# Substitutions in a nanobody directed at a HigA family antidote protein

The starting design is a nanobody (VHH) that finds no well-defined position on its target, a bacterial HigA family addiction module antidote protein. All structures here are modeled, and the effects on binding are computed estimates that no experiment has tested.

Target sequence: MARTPIHPGEILADELEETGLSAKKLADMIDVPPNRLYQIIAGKRSMTADTALRLGQYFGMAADFWMNLQTAYELDLARQQNGKAIQRIPKRSETAEPRPAA

Starting design: EVQLVESGGGLVQPGGSLRLSCAASGFEIEYAYLSWVRQAPGKGLEWIGRITPLGTPKYNPSLESLVTISRDNSKNTLYLQMNSLRAEDTATYYCARTRRLRGSYYGISADYWGQGTTVTVSS

Co-folded model of the target and the binder:
Amino acid sequence: MARTPIHPGEILADELEETGLSAKKLADMIDVPPNRLYQIIAGKRSMTADTALRLGQYFGMAADFWMNLQTAYELDLARQQNGKAIQRIPKRSETAEPRPAA
Amino acid sequence: EVQLVESGGGLVQPGGSLRLSCAASGFEIEYAYLSWVRQAPGKGLEWIGRITPLGTPKYNPSLESLVTISRDNSKNTLYLQMNSLRAEDTATYYCARTRRLRGSYYGISADYWGQGTTVTVSS
């Protein structure tokens, strides 16, 4: 069975559970609509730069942390969905035909 | 290729301290859930604790006063500091990459295990 990619919202949900903080209260603290966090936690919405910056400020971490998680998730998901088709794309070195002398 | 390699085990006297290391390769530990687990001779697996990608540790309550889990993301290495060791702490100690925070390392959530390092506490 293929592994399910880890969405950044899963990591956020685990931290909220550990600390006893509700997603609604976190949304209020970082000044975003609660539904944004609910959807991220559910894996239905991407972690965006605005949200990553707000979470970074709150947790005392670089926003890059959340953005890197989102990037890893999207790449892993795309590899699972389209990996065979992508691997059939010839590498530039294997198709290295210089421009024809016209 | 993902690899986890434990080290730092050996013979230690009762009351002593020991720091175990788990060197990871093939992935960045900063973005992973990592756990320490031990198995005493003839016993089942005992969860020691874990660290989240945010660096938040959690411990088995029965071991909380004796252990500290930390990591060094720049060396891609997880650590287990153990203090006040007793004969009952004799075990093989494993690090594992788990998918989730709570309790899942016993099921399908743990996808990689180290080979283990043996700690023997004896006078």

Residues are numbered sequentially along each chain, without an antibody numbering scheme. Every substitution is made in the binder and judged against the template, the best design up to that point.

## 1. Glu30Arg

Predicted binding holds with Glu30Arg. The original CDR1 glutamate has no contacts that can be trusted, and the arginine only grazes target Phe65. Reversing the charge therefore seems to matter little, and the starting design remains the template.

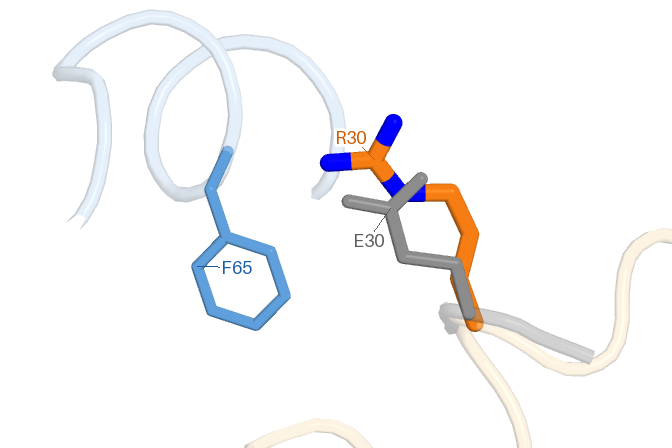
Glu30Arg beside target Phe65, with the old side chain in gray, the new one in orange and the target in blue. The close-ups each come from a single predicted structure, whose polar contacts are dashed; the text counts only contacts that most of the models share.

## 2. Gly107Arg

As for Gly107Arg, the binder is expected to bind about as well as before. A long, positive side chain replaces a flexible glycine in CDR3, but the binder's placement is uncertain with either residue, so there are no contacts to interpret. The substitution is not kept.

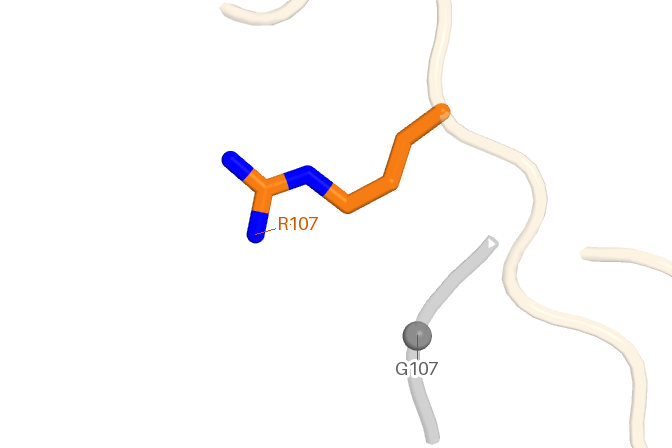
Gly107Arg, with the old binder laid onto the new pose and no target residue near enough to draw.

## 3. Ala32Ser

In the Ala32Ser mutant, modeled binding to the target is preserved. Serine adds a hydroxyl to a small CDR1 side chain, a modest change that leaves the complex as poorly defined as before. The template keeps its alanine.

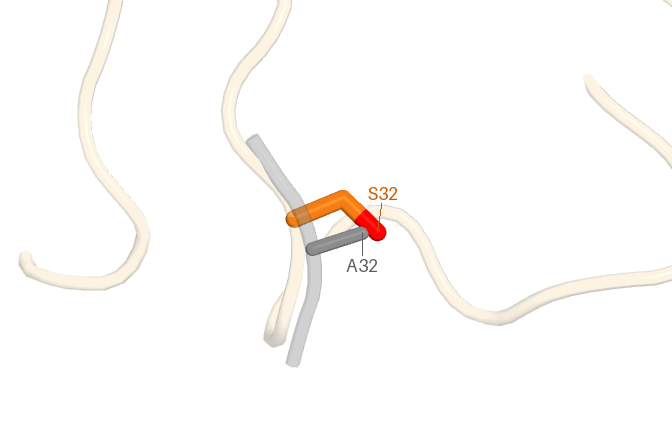
Ala32Ser, with no target residue within drawing distance.

## 4. Tyr112Arg

The prediction makes Tyr112Arg neutral for binding. The role of this CDR3 tyrosine cannot be read from the starting model, and the arginine forms no lasting contact with the target. The added charge apparently finds no partner, and it is not carried forward.

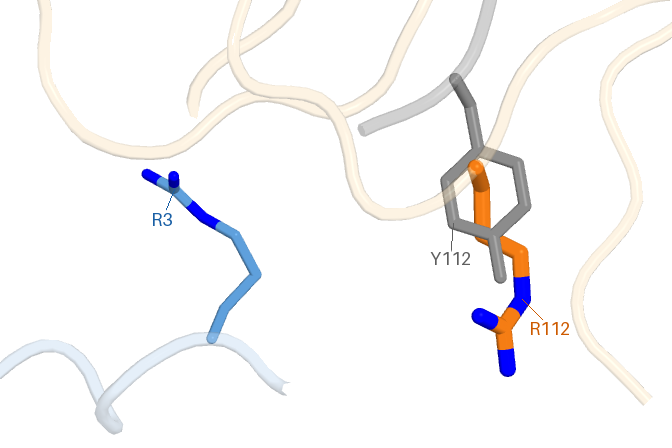
Tyr112Arg, shown with target Arg3.

## 5. Leu54His

Leu54His is a probable impairment, according to the model. It exchanges an aliphatic CDR2 side chain for a more polar ring. Neither design settles reliably on the target, so contacts do not explain the decline, although a loss of hydrophobic surface is a plausible cause. Leucine stays.

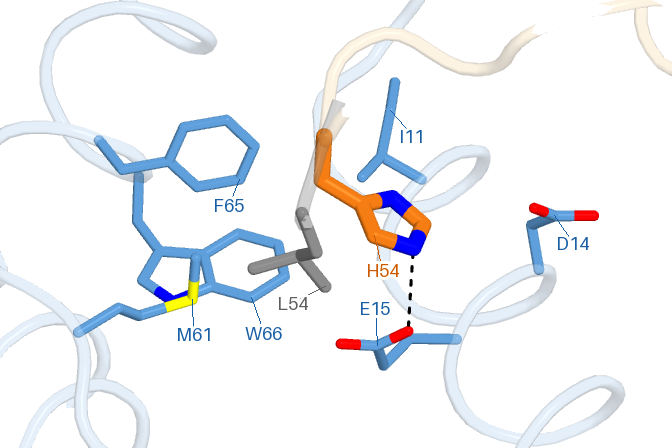
Leu54His among target Ile11, Asp14, Glu15, Met61, Phe65 and Trp66.

## 6. Leu54Gln

If Leu54Gln is made, binding is predicted to be poorer. The placement is again uncertain before and after. Since a flexible amide and an imidazole ring both fall short of leucine, the simplest inference is that this position favors a nonpolar side chain. The template is unchanged.

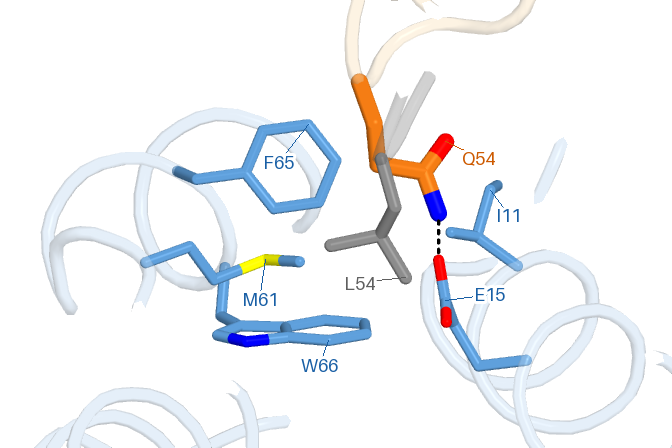
Leu54Gln among target Ile11, Glu15, Met61, Phe65 and Trp66.

## 7. Arg99Gln

Computed binding stays level with Arg99Gln. Glutamine removes a positive charge from CDR3 while keeping a polar side chain. Neither version has a dependable pose, and the result suggests only that the charge is dispensable in this background. The substitution is set aside.

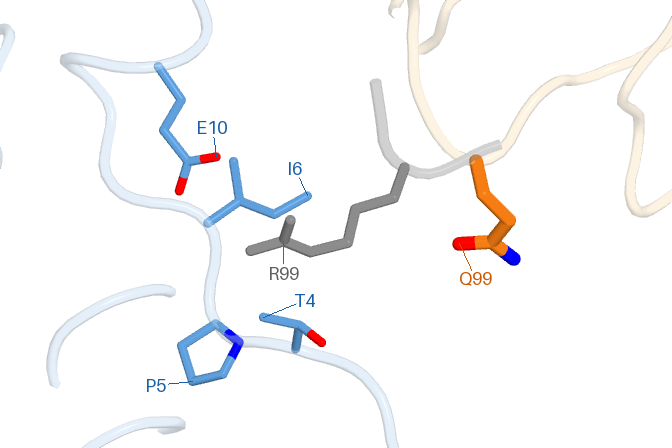
Arg99Gln with target Thr4, Pro5, Ile6 and Glu10.

## 8. Tyr105Pro

With Tyr105Pro, the binder ends up with about the same predicted binding. Proline removes an aromatic ring and restricts the CDR3 backbone, yet the binder's position remains unresolved, and no contact accounts for the tolerance. Tyrosine is retained.

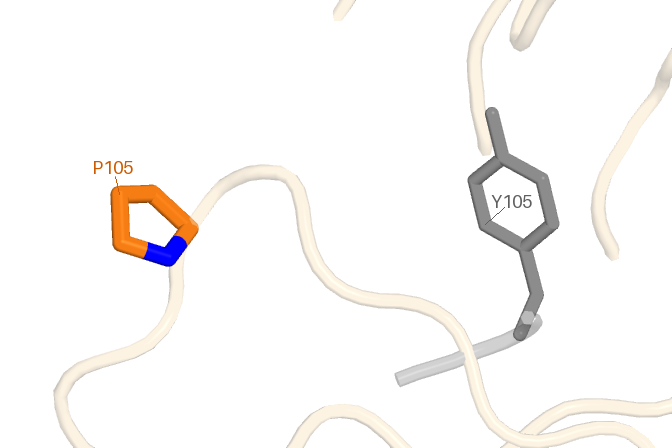
Tyr105Pro, with the old binder superposed on the new pose and no target residue close enough to show.

## 9. Glu30Ile

The Glu30Ile mutant shows enhanced binding in the model. Where the glutamate could not be placed with confidence, isoleucine rests against target Met61 and Phe65.

A branched hydrocarbon suits these methionine and phenylalanine side chains, because it can cover them without the cost of stripping water from a charge. Arginine at the same position brought no gain, so the benefit probably comes from nonpolar packing more than from removal of the negative charge. This design becomes the template.

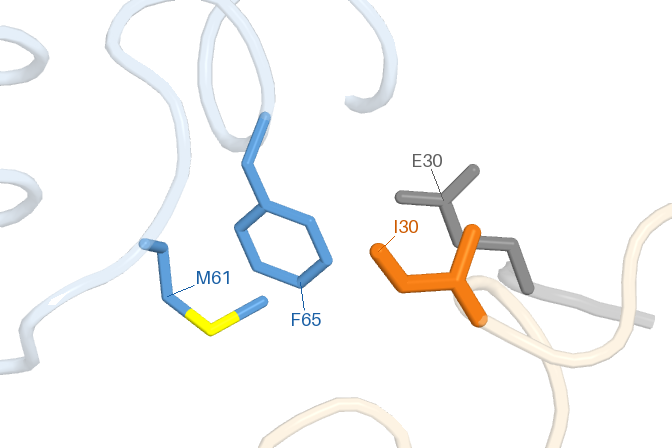
Glu30Ile with target Met61 and Phe65.

## 10. Arg99Ser

Arg99Ser can be called neutral for predicted binding. In the template, binder Arg99 lies near target Arg3, which has the same charge, whereas serine makes no persistent contact. Removing a like-charge pair might be expected to help, but any repulsion here seems weak, perhaps because solvent screens it. Arg99 is kept.

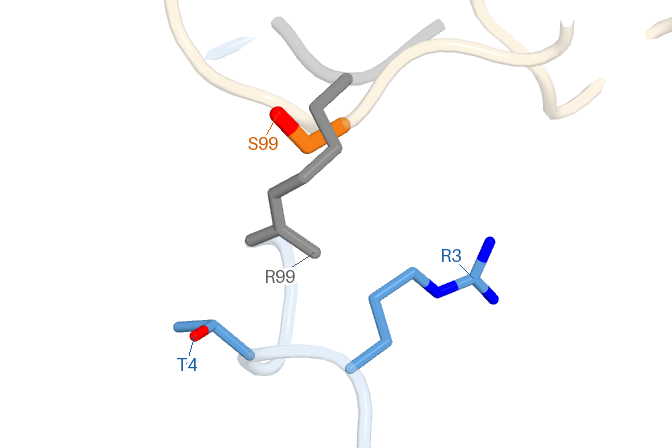
Arg99Ser with target Arg3 and Thr4.

## 11. Arg100His

Arg100His is computed to be a probable wash. Both residues at this CDR3 position lie against target Asp14, and in the histidine design binder Arg102 gains a salt bridge to that aspartate. The new pairing may compensate for the lost arginine, or the preserved packing may be enough. The substitution is not adopted.

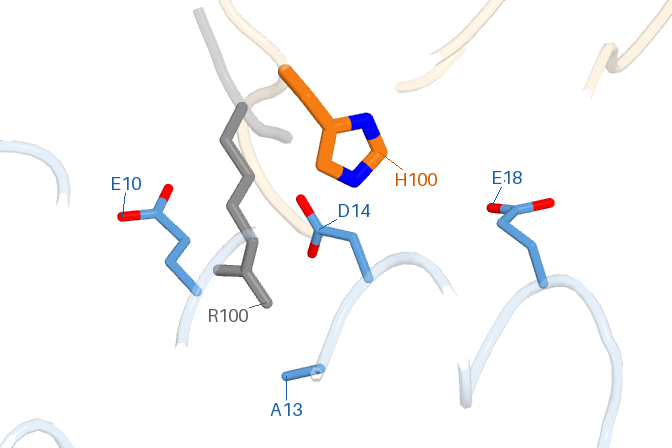
Arg100His with target Glu10, Ala13, Asp14 and Glu18.

## 12. Arg50Ser

If Arg50Ser is made, binding is expected to be comparable. Arg50 in CDR2 lies against target Glu18 and forms a salt bridge with it, while the short serine has no stable contact. Elsewhere, binder Tyr33 gains packing against target Ile6. That gain may offset the loss, or the bridge may be worth little, as is common for ion pairs exposed to water. The template retains Arg50.

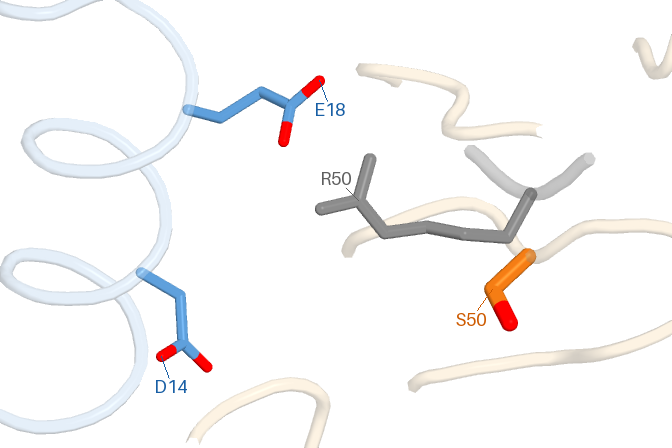
Arg50Ser with target Asp14 and Glu18.

## 13. Tyr105Thr

Modeled binding holds with Tyr105Thr. In the current template, the tyrosine both packs against target Glu18 and hydrogen-bonds to it, and threonine keeps neither interaction. As with Arg50Ser, an individual contact with this glutamate appears to be expendable. The template stays as it is.

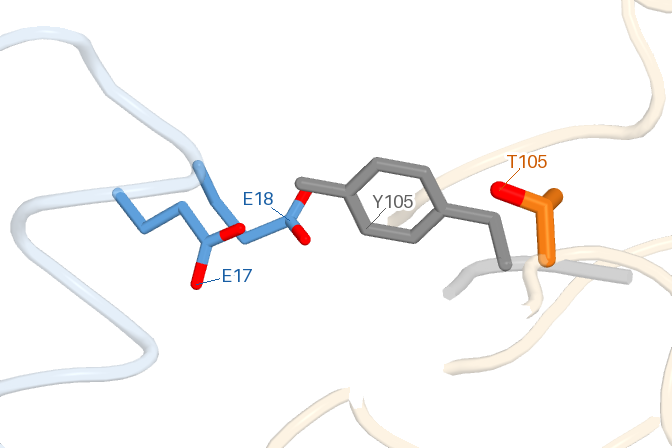
Tyr105Thr with target Glu17 and Glu18.

## 14. Pro57Thr

As for Pro57Thr, the binder is predicted to bind better. The CDR2 proline has no consistent contact with the target, and threonine only brushes target Glu18. In CDR3, binder Arg102 gains a salt bridge to target Asp14.

These contacts do not fully explain the gain, since the same bridge appeared with Arg100His and brought no net benefit. Replacing proline frees the backbone and restores an amide hydrogen, which may let the loop sit more comfortably. Thr57 joins Ile30 in the template.

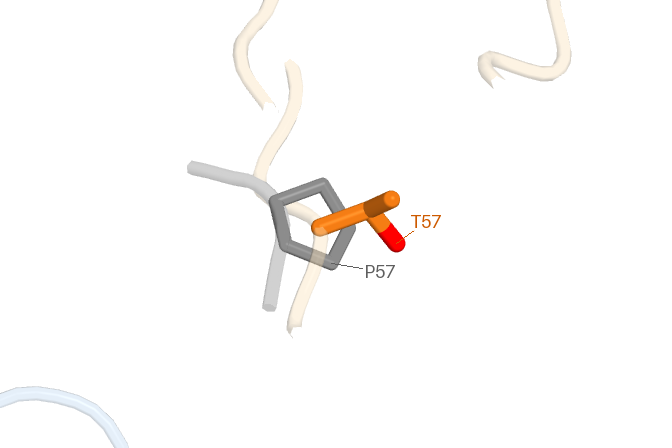
Pro57Thr, with no target residue close enough to be drawn.

## 15. Pro53Tyr

In the Pro53Tyr mutant, predicted binding is greatly enhanced. The CDR2 proline already contacts target Ile11 and Phe65, and tyrosine keeps both while also reaching Leu69. At the same time, binder Arg100 gains hydrogen bonds to the backbone of target Thr4 and Pro5, together with packing against Ile6.

Target Ile11, Phe65 and Leu69 come from helical segments far apart in sequence and together offer a hydrophobic surface. A broad aromatic ring probably covers it more completely than the small proline ring can, and the changes in CDR3 suggest an adjustment beyond the substituted site. Tyr53 is carried forward with Ile30 and Thr57.

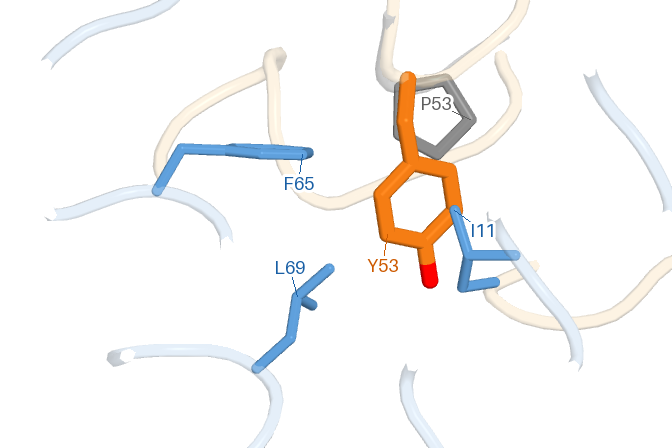
Pro53Tyr with target Ile11, Phe65 and Leu69.

## 16. Arg100Lys

The prediction marks Arg100Lys as a large loss for binding. Although it lies near the positive target Arg3, the template's arginine hydrogen-bonds to the backbone of Thr4 and Pro5, packs against Ile6 and Glu10, and forms a salt bridge with Glu10. Lysine keeps only the Ile6 packing and the salt bridge. Binder Lys58 also loses its contact with target Glu18.

Conserving the charge is evidently not enough. Lysine cannot reproduce the spread of hydrogen-bond donors on arginine, but the change at Lys58 hints at a wider disturbance, and the contacts do not establish which difference matters. The substitution is rejected.

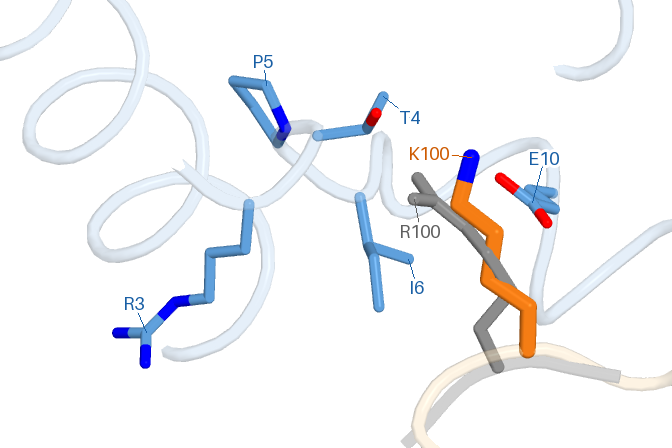
Arg100Lys with target Arg3, Thr4, Pro5, Ile6 and Glu10.

## 17. Leu101Trp

Leu101Trp is modeled as a severe impairment. The CDR3 leucine sits against target Asp14, which tryptophan hardly reaches. Its neighbor Arg100 loses its hydrogen bonds to the backbone of target Thr4 and Pro5, as well as its packing with Ile6.

Binder Tyr33 gains a contact with target Asp14, and binder Arg102 a salt bridge with target Glu17, but these do not make up the difference. The bulky indole probably fits poorly and displaces the loop. The template keeps Leu101.

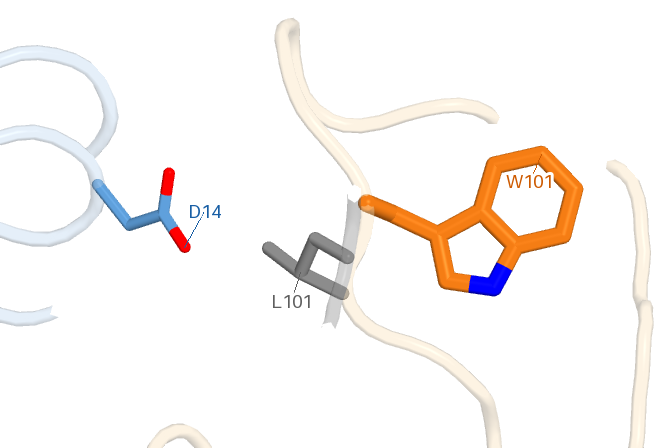
Leu101Trp with target Asp14.

## 18. Arg100Ser

If Arg100Ser is made, computed binding is comparable to that of the template. Serine gives up arginine's salt bridge and packing with target Glu10 and its hydrogen bonds to the target backbone. However, it still contacts Ile6, forms a hydrogen bond with Glu10 and places no positive charge near Arg3. Binder Arg102 also gains a hydrogen bond to the backbone of target Glu10.

Serine and lysine both lack the bonds to Thr4 and Pro5, so that loss alone cannot explain the lysine result. A small, neutral residue may allow compensating contacts that lysine does not. The template is unchanged.

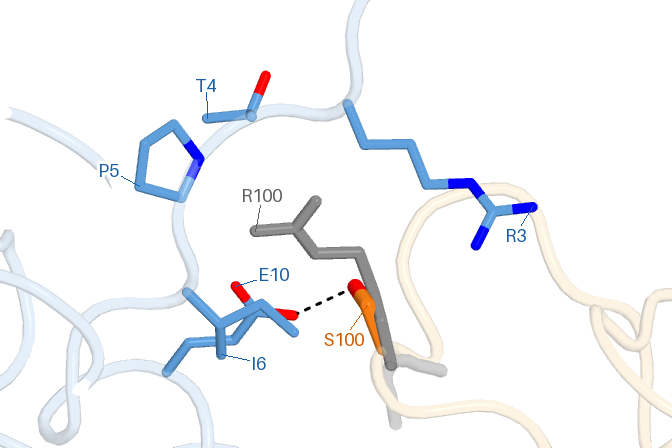
Arg100Ser with target Arg3, Thr4, Pro5, Ile6 and Glu10.

## The resulting design and what the target favors

The best design overall is design 15, which combines Glu30Ile, Pro53Tyr and Pro57Thr. It is predicted to bind far better than the starting design, and its interface is modeled with confidence.

Final design: EVQLVESGGGLVQPGGSLRLSCAASGFEIIYAYLSWVRQAPGKGLEWIGRITYLGTTKYNPSLESLVTISRDNSKNTLYLQMNSLRAEDTATYYCARTRRLRGSYYGISADYWGQGTTVTVSS

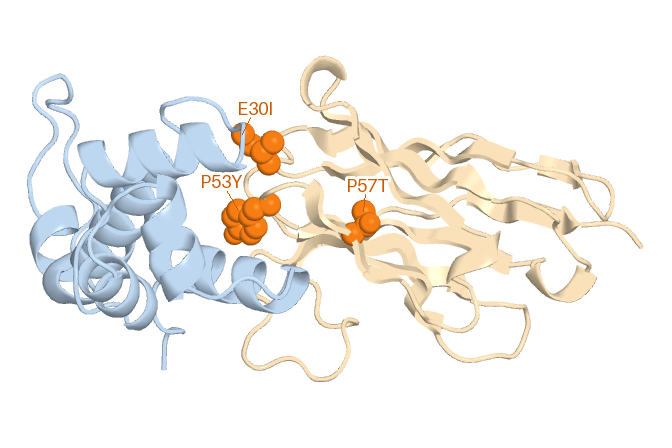
The whole final complex, with the target in pale blue, the binder in pale orange and the side chains that differ from the start as orange spheres.

Above all, the predictions favor covering the target's hydrophobic surface around Phe65 with nonpolar and aromatic side chains. From CDR1, Ile30 meets target Met61 and Phe65, while Tyr31 lies against Phe65, Asn68 and Leu69 and hydrogen-bonds to Asn68. From CDR2, Tyr53 spans target Ile11, Phe65 and Leu69, and Leu54 contacts Glu15, Phe59, Phe65 and Trp66. That largely aromatic setting is consistent with the earlier preference for leucine over polar residues.

Beside this surface, an acidic target helix is met mostly by polar groups. Binder Tyr33 hydrogen-bonds to target Asp14 while resting on Ile11, and binder Thr52 and Thr56 hydrogen-bond to target Glu15. Binder Arg50 and Lys58 engage target Glu18, and binder Leu101 lies against target Asp14. Binder Arg100 links target Glu10 to the N-terminal loop. Binder positions 31, 33, 52, 56 and 58 were never varied, so their roles rest on the modeled structure alone.

The predictions thus favor a binder with an aliphatic residue at position 30, an aromatic ring at 53, leucine at 54 and 101, threonine over proline at 57, and arginine or serine at 100. They disfavor histidine or glutamine at 54, tryptophan at 101 and the seemingly conservative lysine at 100. Despite the acidic character of the site, none of the added arginines improves the starting design, and the clearest predicted gains come with better hydrophobic packing.